Mutating an antibody Fv against a bacterial MoaD/ThiS family protein

A phenylalanine in a long loop, just ahead of a run of mostly acidic residues, is the landmark of this site on a bacterial MoaD/ThiS family protein. The binder is an antibody Fv. All structures and binding outcomes here are computed predictions, not measurements.

Target sequence: MNVKIYAAGFCSFEHIDEDGFMSLPEGASLNDVYRKLRVPYPLRKILFAAVNYKHVRLNTKLKDGDVVSLLSPRAGG

Starting binder: VH: EVQLVQSGAEVKKPGESLKISCQAFGYTFTDYDIEWIRQMPGQGLEWIGLIIPKQSIANYNENFKGQATLSADKSSSTAYLQWSSLKASDTAMYFCARFLGGFSGSGYLDYWGQGTMVTVSS VL: DVVMTQTPLSLPVTPGEPASISCTSGQSVLRAGGTSLLHWYLQKPGQSPKLLIYKASNLESGVPDRFSGSGSGTDFTLKISRVEAEDVGVYFCSQAIGYPITFGQGTKLEIK

HC and LC mark the binder's heavy- and light-chain residues, numbered sequentially along each chain rather than by an antibody scheme. The landmark is target Phe13, and a second phenylalanine, Phe10, lies in the same loop. Each step mutates the current lead, which at first is the starting binder.

1. With LC Leu37Val, the binder is expected to bind far less tightly. Leucine at this CDR-L1 position rests against target Phe13, whereas the variant cannot be placed reliably on the target. Valine is also hydrophobic but is one carbon shorter, so it may fail to reach the ring.

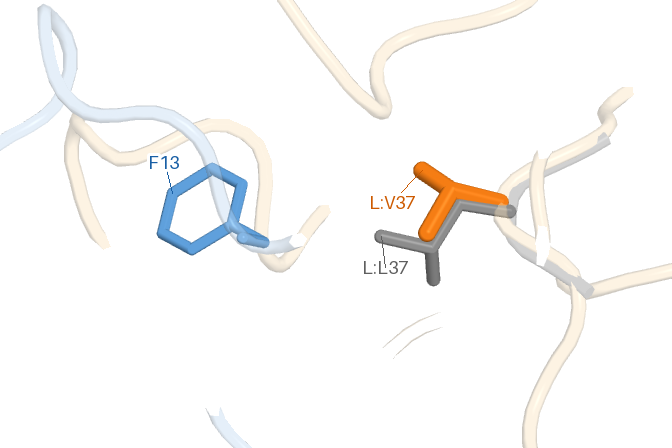
LC Leu37Val, overlaid on the earlier pose, beside target Phe13, with the old side chain gray, the new one orange and the target blue. In every panel, a dashed line is a polar contact in that particular model; the text follows the consensus of the predictions, so the two can differ.

2. Assessed by prediction, HC Asn59Leu performs like the current lead and is not kept. In CDR-H2, leucine retains asparagine's contact with target Phe10 and adds Leu43. Meanwhile HC Gln55 changes hydrogen-bond partners and LC Thr35 loses its packing against target Glu18, which may offset the added hydrophobic contact.

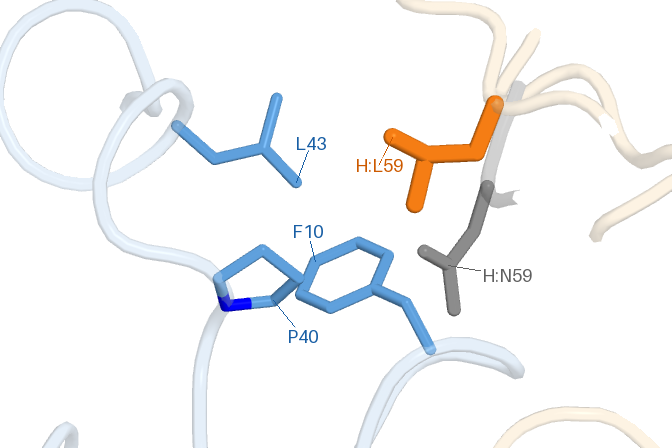
HC Asn59Leu with target Phe10, Pro40 and Leu43.

3. The HC Gly102Arg mutation boosts predicted affinity, and the variant becomes the current lead. The CDR-H3 glycine only grazes target Ala7 and Phe13, and arginine is similarly tenuous at Ala7 and Leu71. These contacts do not explain the gain. Replacing a flexible glycine may steady the loop.

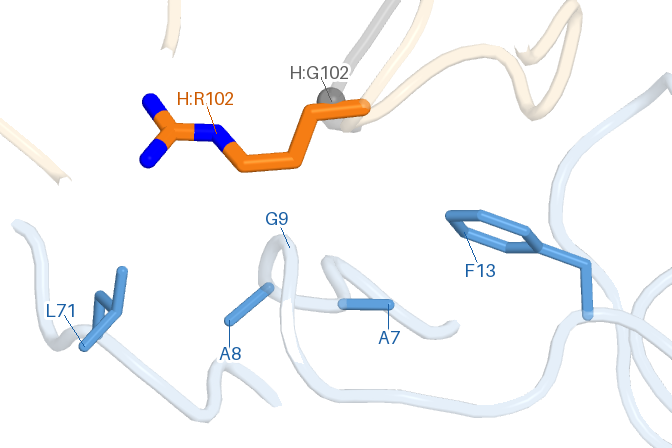
HC Gly102Arg with target Ala7, Ala8, Gly9, Phe13 and Leu71.

4. Against the current lead, LC Arg31Ser is predicted to bind far more weakly. This CDR-L1 arginine hydrogen-bonds to the backbone of target Ile16 and Asp17 and lies along Asp17 and Glu18. With serine, no dependable complex emerges. A long, positive hydrogen-bond donor suits this acidic stretch, and serine probably lacks both the reach and the charge.

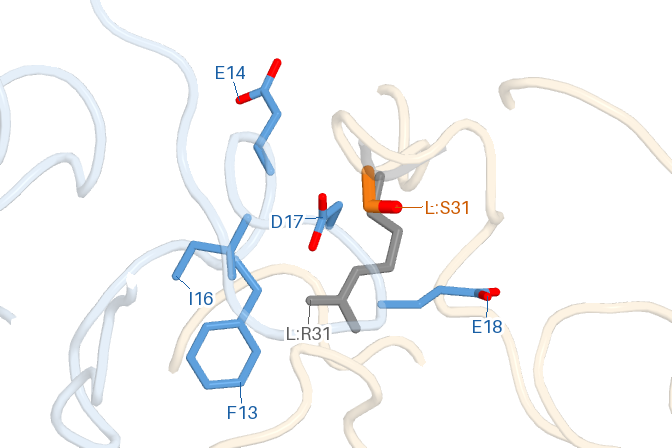
LC Arg31Ser with target Phe13, Glu14, Ile16, Asp17 and Glu18.

5. With HC Gln55Glu, the binder is expected to bind more tightly, and the mutation is carried forward. Glutamate keeps this CDR-H2 position's contact with target Leu71 and adds a salt bridge to Arg74. HC Asp31 also engages the target's tail from Arg74 to Gly76, while LC Tyr99 loses a hydrogen bond to target Gly9. Adding a complementary charge with little change in shape plausibly accounts for the gain.

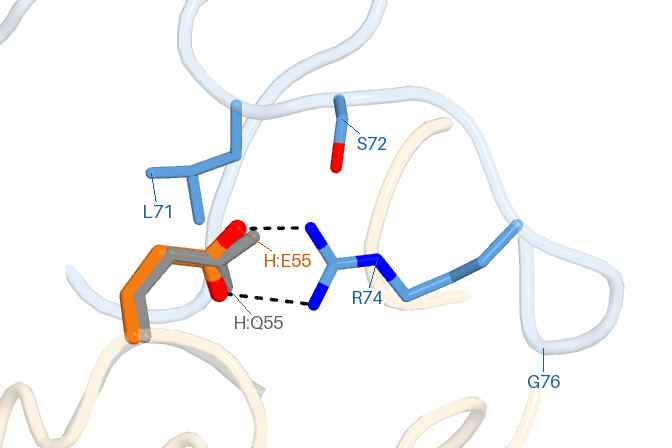
HC Gln55Glu with target Leu71, Ser72, Arg74 and Gly76.

6. HC Phe103Tyr performs on a par with the current lead in the model and is set aside. Both CDR-H3 rings touch target Tyr6, Pro73, Arg74 and Gly77. Tyrosine adds hydrogen bonds to the backbone of target Ser72 and Arg74 but gives up Leu71 and Ala7, including a backbone hydrogen bond to the latter. The exchange appears to be even.

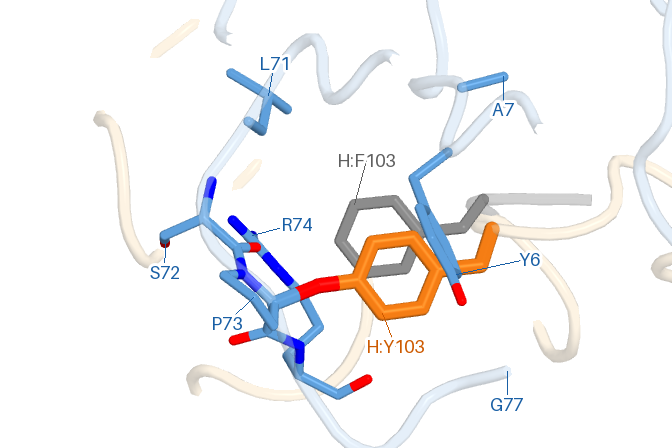
HC Phe103Tyr with target Tyr6, Ala7, Leu71, Ser72, Pro73, Arg74 and Gly77.

7. The LC Ala32Lys/Tyr99Val pair raises predicted affinity, and both mutations enter the current lead. In CDR-L1, lysine preserves alanine's backbone hydrogen bond with target Glu14 and its contacts with His15 and Asp17. It adds a salt bridge to Asp17, contact with Ile16 and a hydrogen bond to the Phe21 backbone. In CDR-L3, valine keeps only target Phe10 of tyrosine's partners, releasing Gly9 and Phe13. Elsewhere, LC Arg31 gains target Phe13 and HC Asp31 loses the tail. Lysine suits the acidic loop, but neither mutation is tested alone, so the credit belongs to the pair.

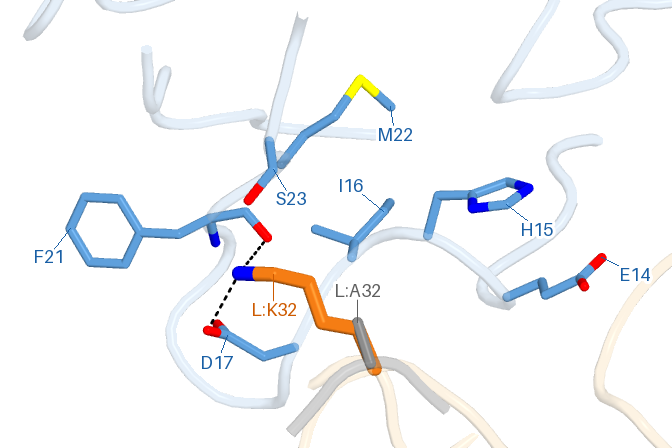
LC Ala32Lys with target Glu14, His15, Ile16, Asp17, Phe21, Met22 and Ser23.

8. Compared with the current lead, LC Arg31Tyr is predicted to bind much more weakly. Arginine now touches target Phe13, Asp17 and Glu18 while holding its two backbone partners, but the tyrosine variant has no trustworthy placement. A rigid, neutral ring apparently cannot reproduce that network.

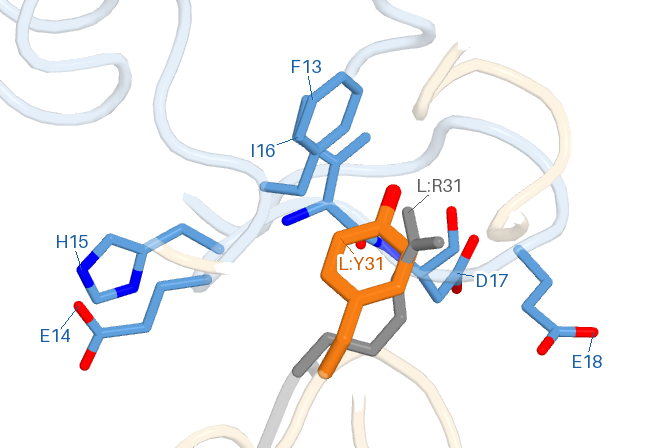
LC Arg31Tyr, overlaid on the earlier pose, with target residues Phe13 through Glu18.

9. With HC Lys54Glu, the binder is expected to bind about as tightly, so lysine stays. This CDR-H2 residue has no lasting target contact, and glutamate only brushes target Arg74. The charge reversal probably lies too far toward the edge of the interface to matter.

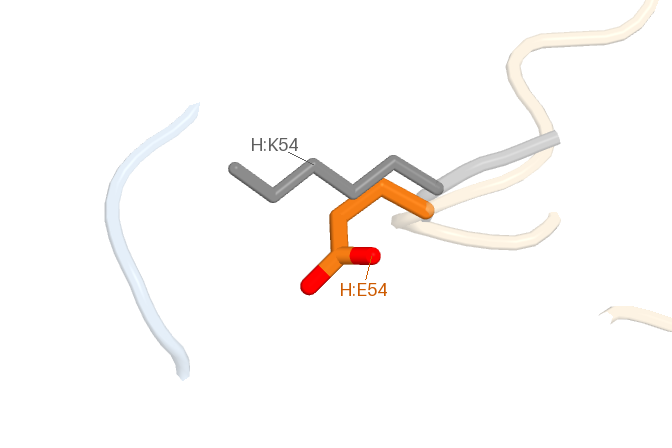
HC Lys54Glu, with no target residue close enough to be drawn.

10. When modelled, LC Arg31Trp falls far short of the current lead. As with tyrosine, the binding mode becomes uncertain. Tryptophan is large and has one ring NH, but it likely cannot replace the flexible guanidinium-tipped chain that reaches the backbone of target Ile16 and Asp17.

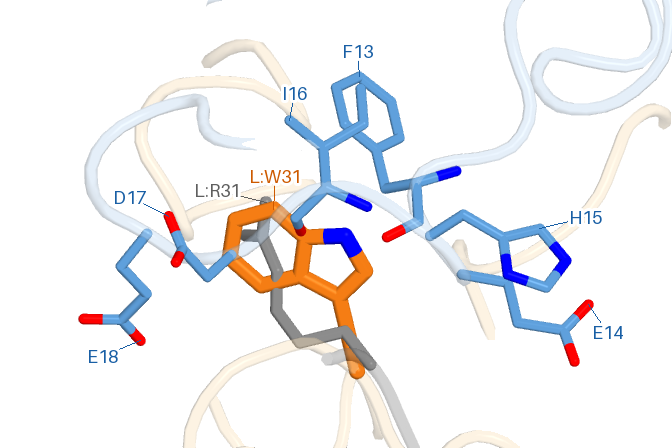
LC Arg31Trp, overlaid on the earlier pose, with target residues Phe13 through Glu18.

11. The HC Arg102Val mutation leaves predicted affinity about the same and is not adopted. Valine replaces arginine's glancing contacts with packing against target Ala8 and Phe13, while HC Asp31 and HC Tyr32 meet the target's tail. Since such different side chains serve similarly, the gain in step 3 may owe more to replacing glycine than to adding charge.

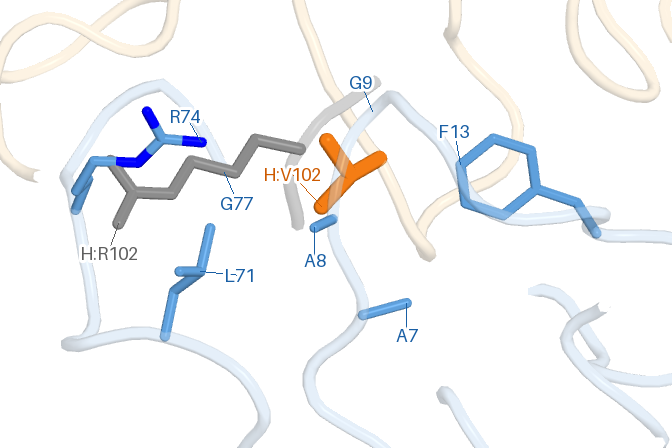
HC Arg102Val with target Ala7, Ala8, Gly9, Phe13, Leu71, Arg74 and Gly77.

12. Between LC Arg31Leu and the current lead, the variant is predicted to be the weaker binder. Leucine still touches target Phe13 and Glu18 but loses the hydrogen bonds to Ile16 and Asp17. Its neighbour LC Lys32 gains a backbone hydrogen bond with target Ile16 yet loses its bonds to Glu14, Asp17 and Phe21. Leucine may mimic arginine's aliphatic stem, which would explain a milder penalty than for serine or the aromatics.

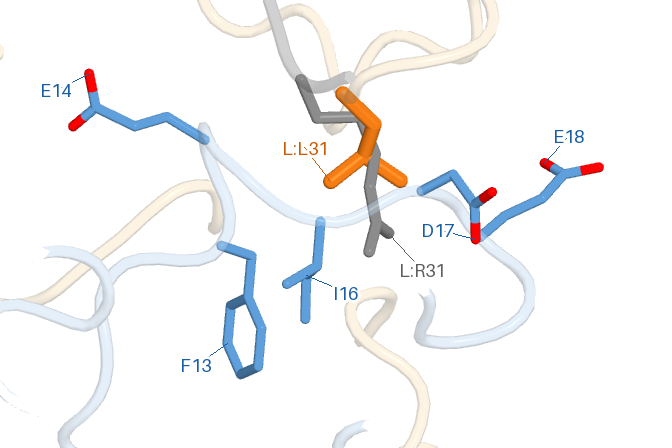
LC Arg31Leu with target Phe13, Glu14, Ile16, Asp17 and Glu18.

13. With HC Leu50Tyr, the binder is expected to bind far less tightly. This CDR-H2 leucine sits against target Gly9, and the variant finds no convincing orientation. Contact with a glycine means close approach to the target backbone, which probably leaves too little room for a ring.

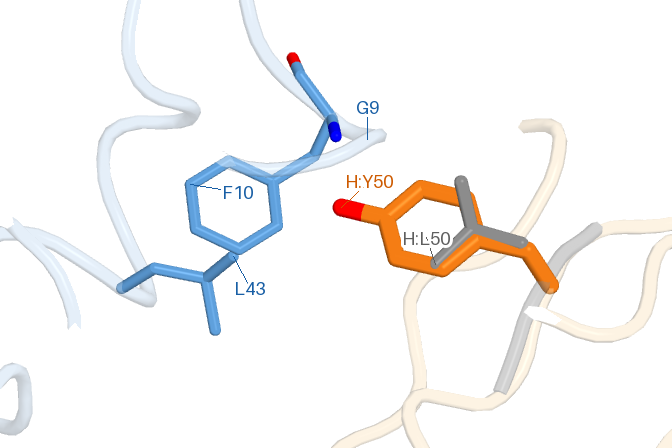
HC Leu50Tyr, overlaid on the earlier pose, with target Gly9, Phe10 and Leu43.

14. LC Leu37His underperforms the current lead in the prediction. Histidine still meets target Phe13, but LC Arg31 loses its packing against target Asp17. New contacts, HC Leu50 with target Phe10 and LC Lys32 with target Ser23, do not compensate. A flat, polar ring is presumably a poorer partner for Phe13 than leucine.

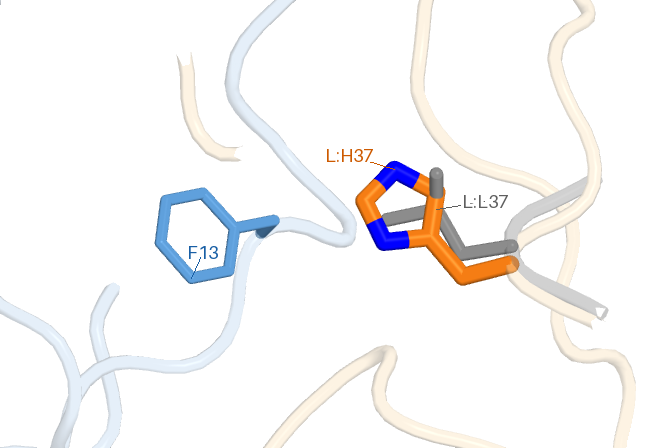
LC Leu37His with target Phe13.

15. The LC Leu37Tyr mutation compromises predicted affinity. Tyrosine maintains contact with target Phe13, but LC Arg31 shifts its packing from target Asp17 to Ile16, and LC Lys32 trades its salt bridge for a hydrogen bond to target Ser23. Together with valine and histidine, this suggests that leucine's size and shape help hold CDR-L1 in register.

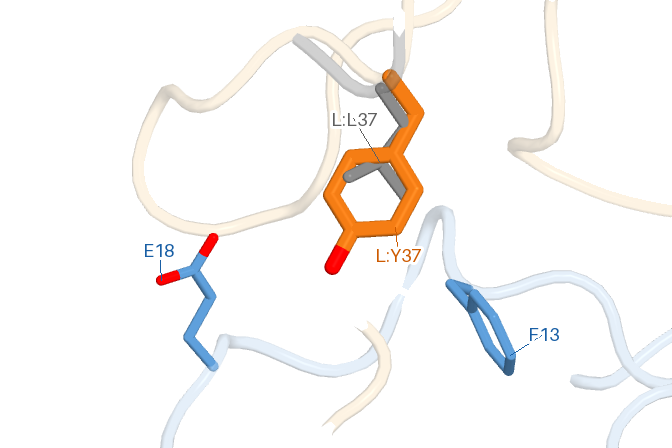
LC Leu37Tyr with target Phe13 and Glu18.

16. LC Ile97Val and the current lead are predicted to bind about equally, so isoleucine remains. Both CDR-L3 residues touch target Glu14 and form a main-chain hydrogen bond with Phe13. That bond needs no side-chain atoms, which may be why the lost methyl group matters little.

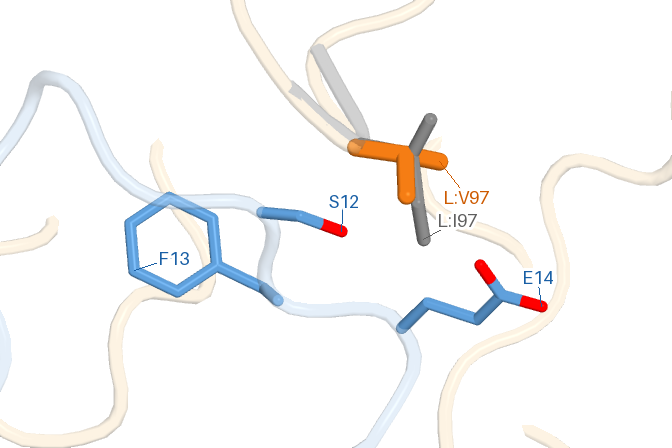
LC Ile97Val with target Ser12, Phe13 and Glu14.

17. With HC Leu50Tyr/LC Val99Trp, the binder is expected to bind far less tightly. The original residues touch target Gly9 and Phe10, respectively, and the double variant cannot be positioned with confidence. HC Leu50Tyr alone already incurs a large predicted loss, so tryptophan offers no rescue, but its own effect is unknown.

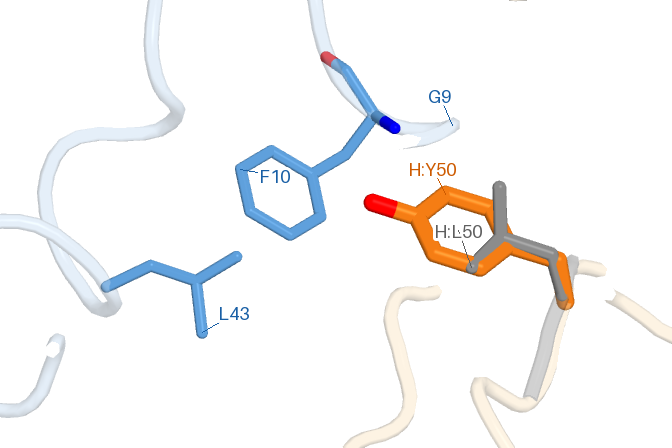
HC Leu50Tyr, overlaid on the earlier pose, with target Gly9, Phe10 and Leu43.

The best design is the lead from step 7, carrying HC Gly102Arg/Gln55Glu and LC Ala32Lys/Tyr99Val. It is predicted to bind far more tightly than the starting binder, with a confidently modelled interface.

Final binder: VH: EVQLVQSGAEVKKPGESLKISCQAFGYTFTDYDIEWIRQMPGQGLEWIGLIIPKESIANYNENFKGQATLSADKSSSTAYLQWSSLKASDTAMYFCARFLGRFSGSGYLDYWGQGTMVTVSS VL: DVVMTQTPLSLPVTPGEPASISCTSGQSVLRKGGTSLLHWYLQKPGQSPKLLIYKASNLESGVPDRFSGSGSGTDFTLKISRVEAEDVGVYFCSQAIGVPITFGQGTKLEIK

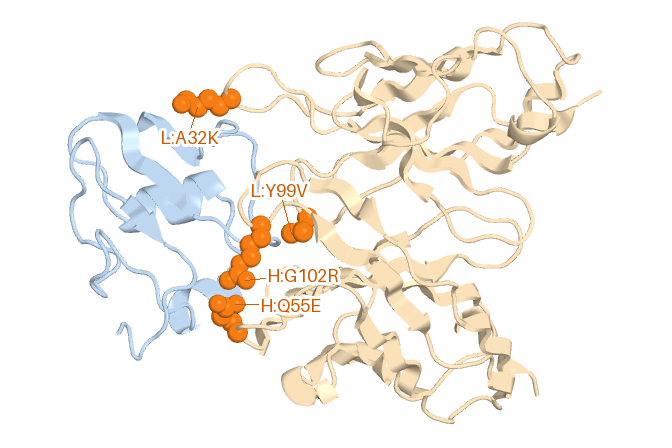
The final complex, with the target pale blue, the binder pale orange and the side chains that differ from the start as orange spheres.

The predictions favor a binder that grips the target's acidic loop with long, positive side chains. LC Arg31 bonds to the backbone of Ile16 and Asp17 and outperforms every replacement tried. LC Lys32, introduced together with LC Val99, pairs with target Asp17, while LC Lys55 and LC Thr35 hold target Glu18. Target Phe13 is best served by leucine at LC 37, with a main-chain hydrogen bond from isoleucine or valine at LC 97. Target Phe10 is cradled by HC Ile52, HC Ile57, HC Asn59 and LC Val99, and target Tyr6 accepts either aromatic tried at HC 103.

The models also prefer arginine or valine to glycine at HC 102, and glutamate at HC 55 beside target Leu71, although its salt bridge to Arg74 is not a steady feature of the final complex. They disfavor removing LC Arg31, shortening LC Leu37 or replacing it with a ring, and placing tyrosine at HC 50 against target Gly9.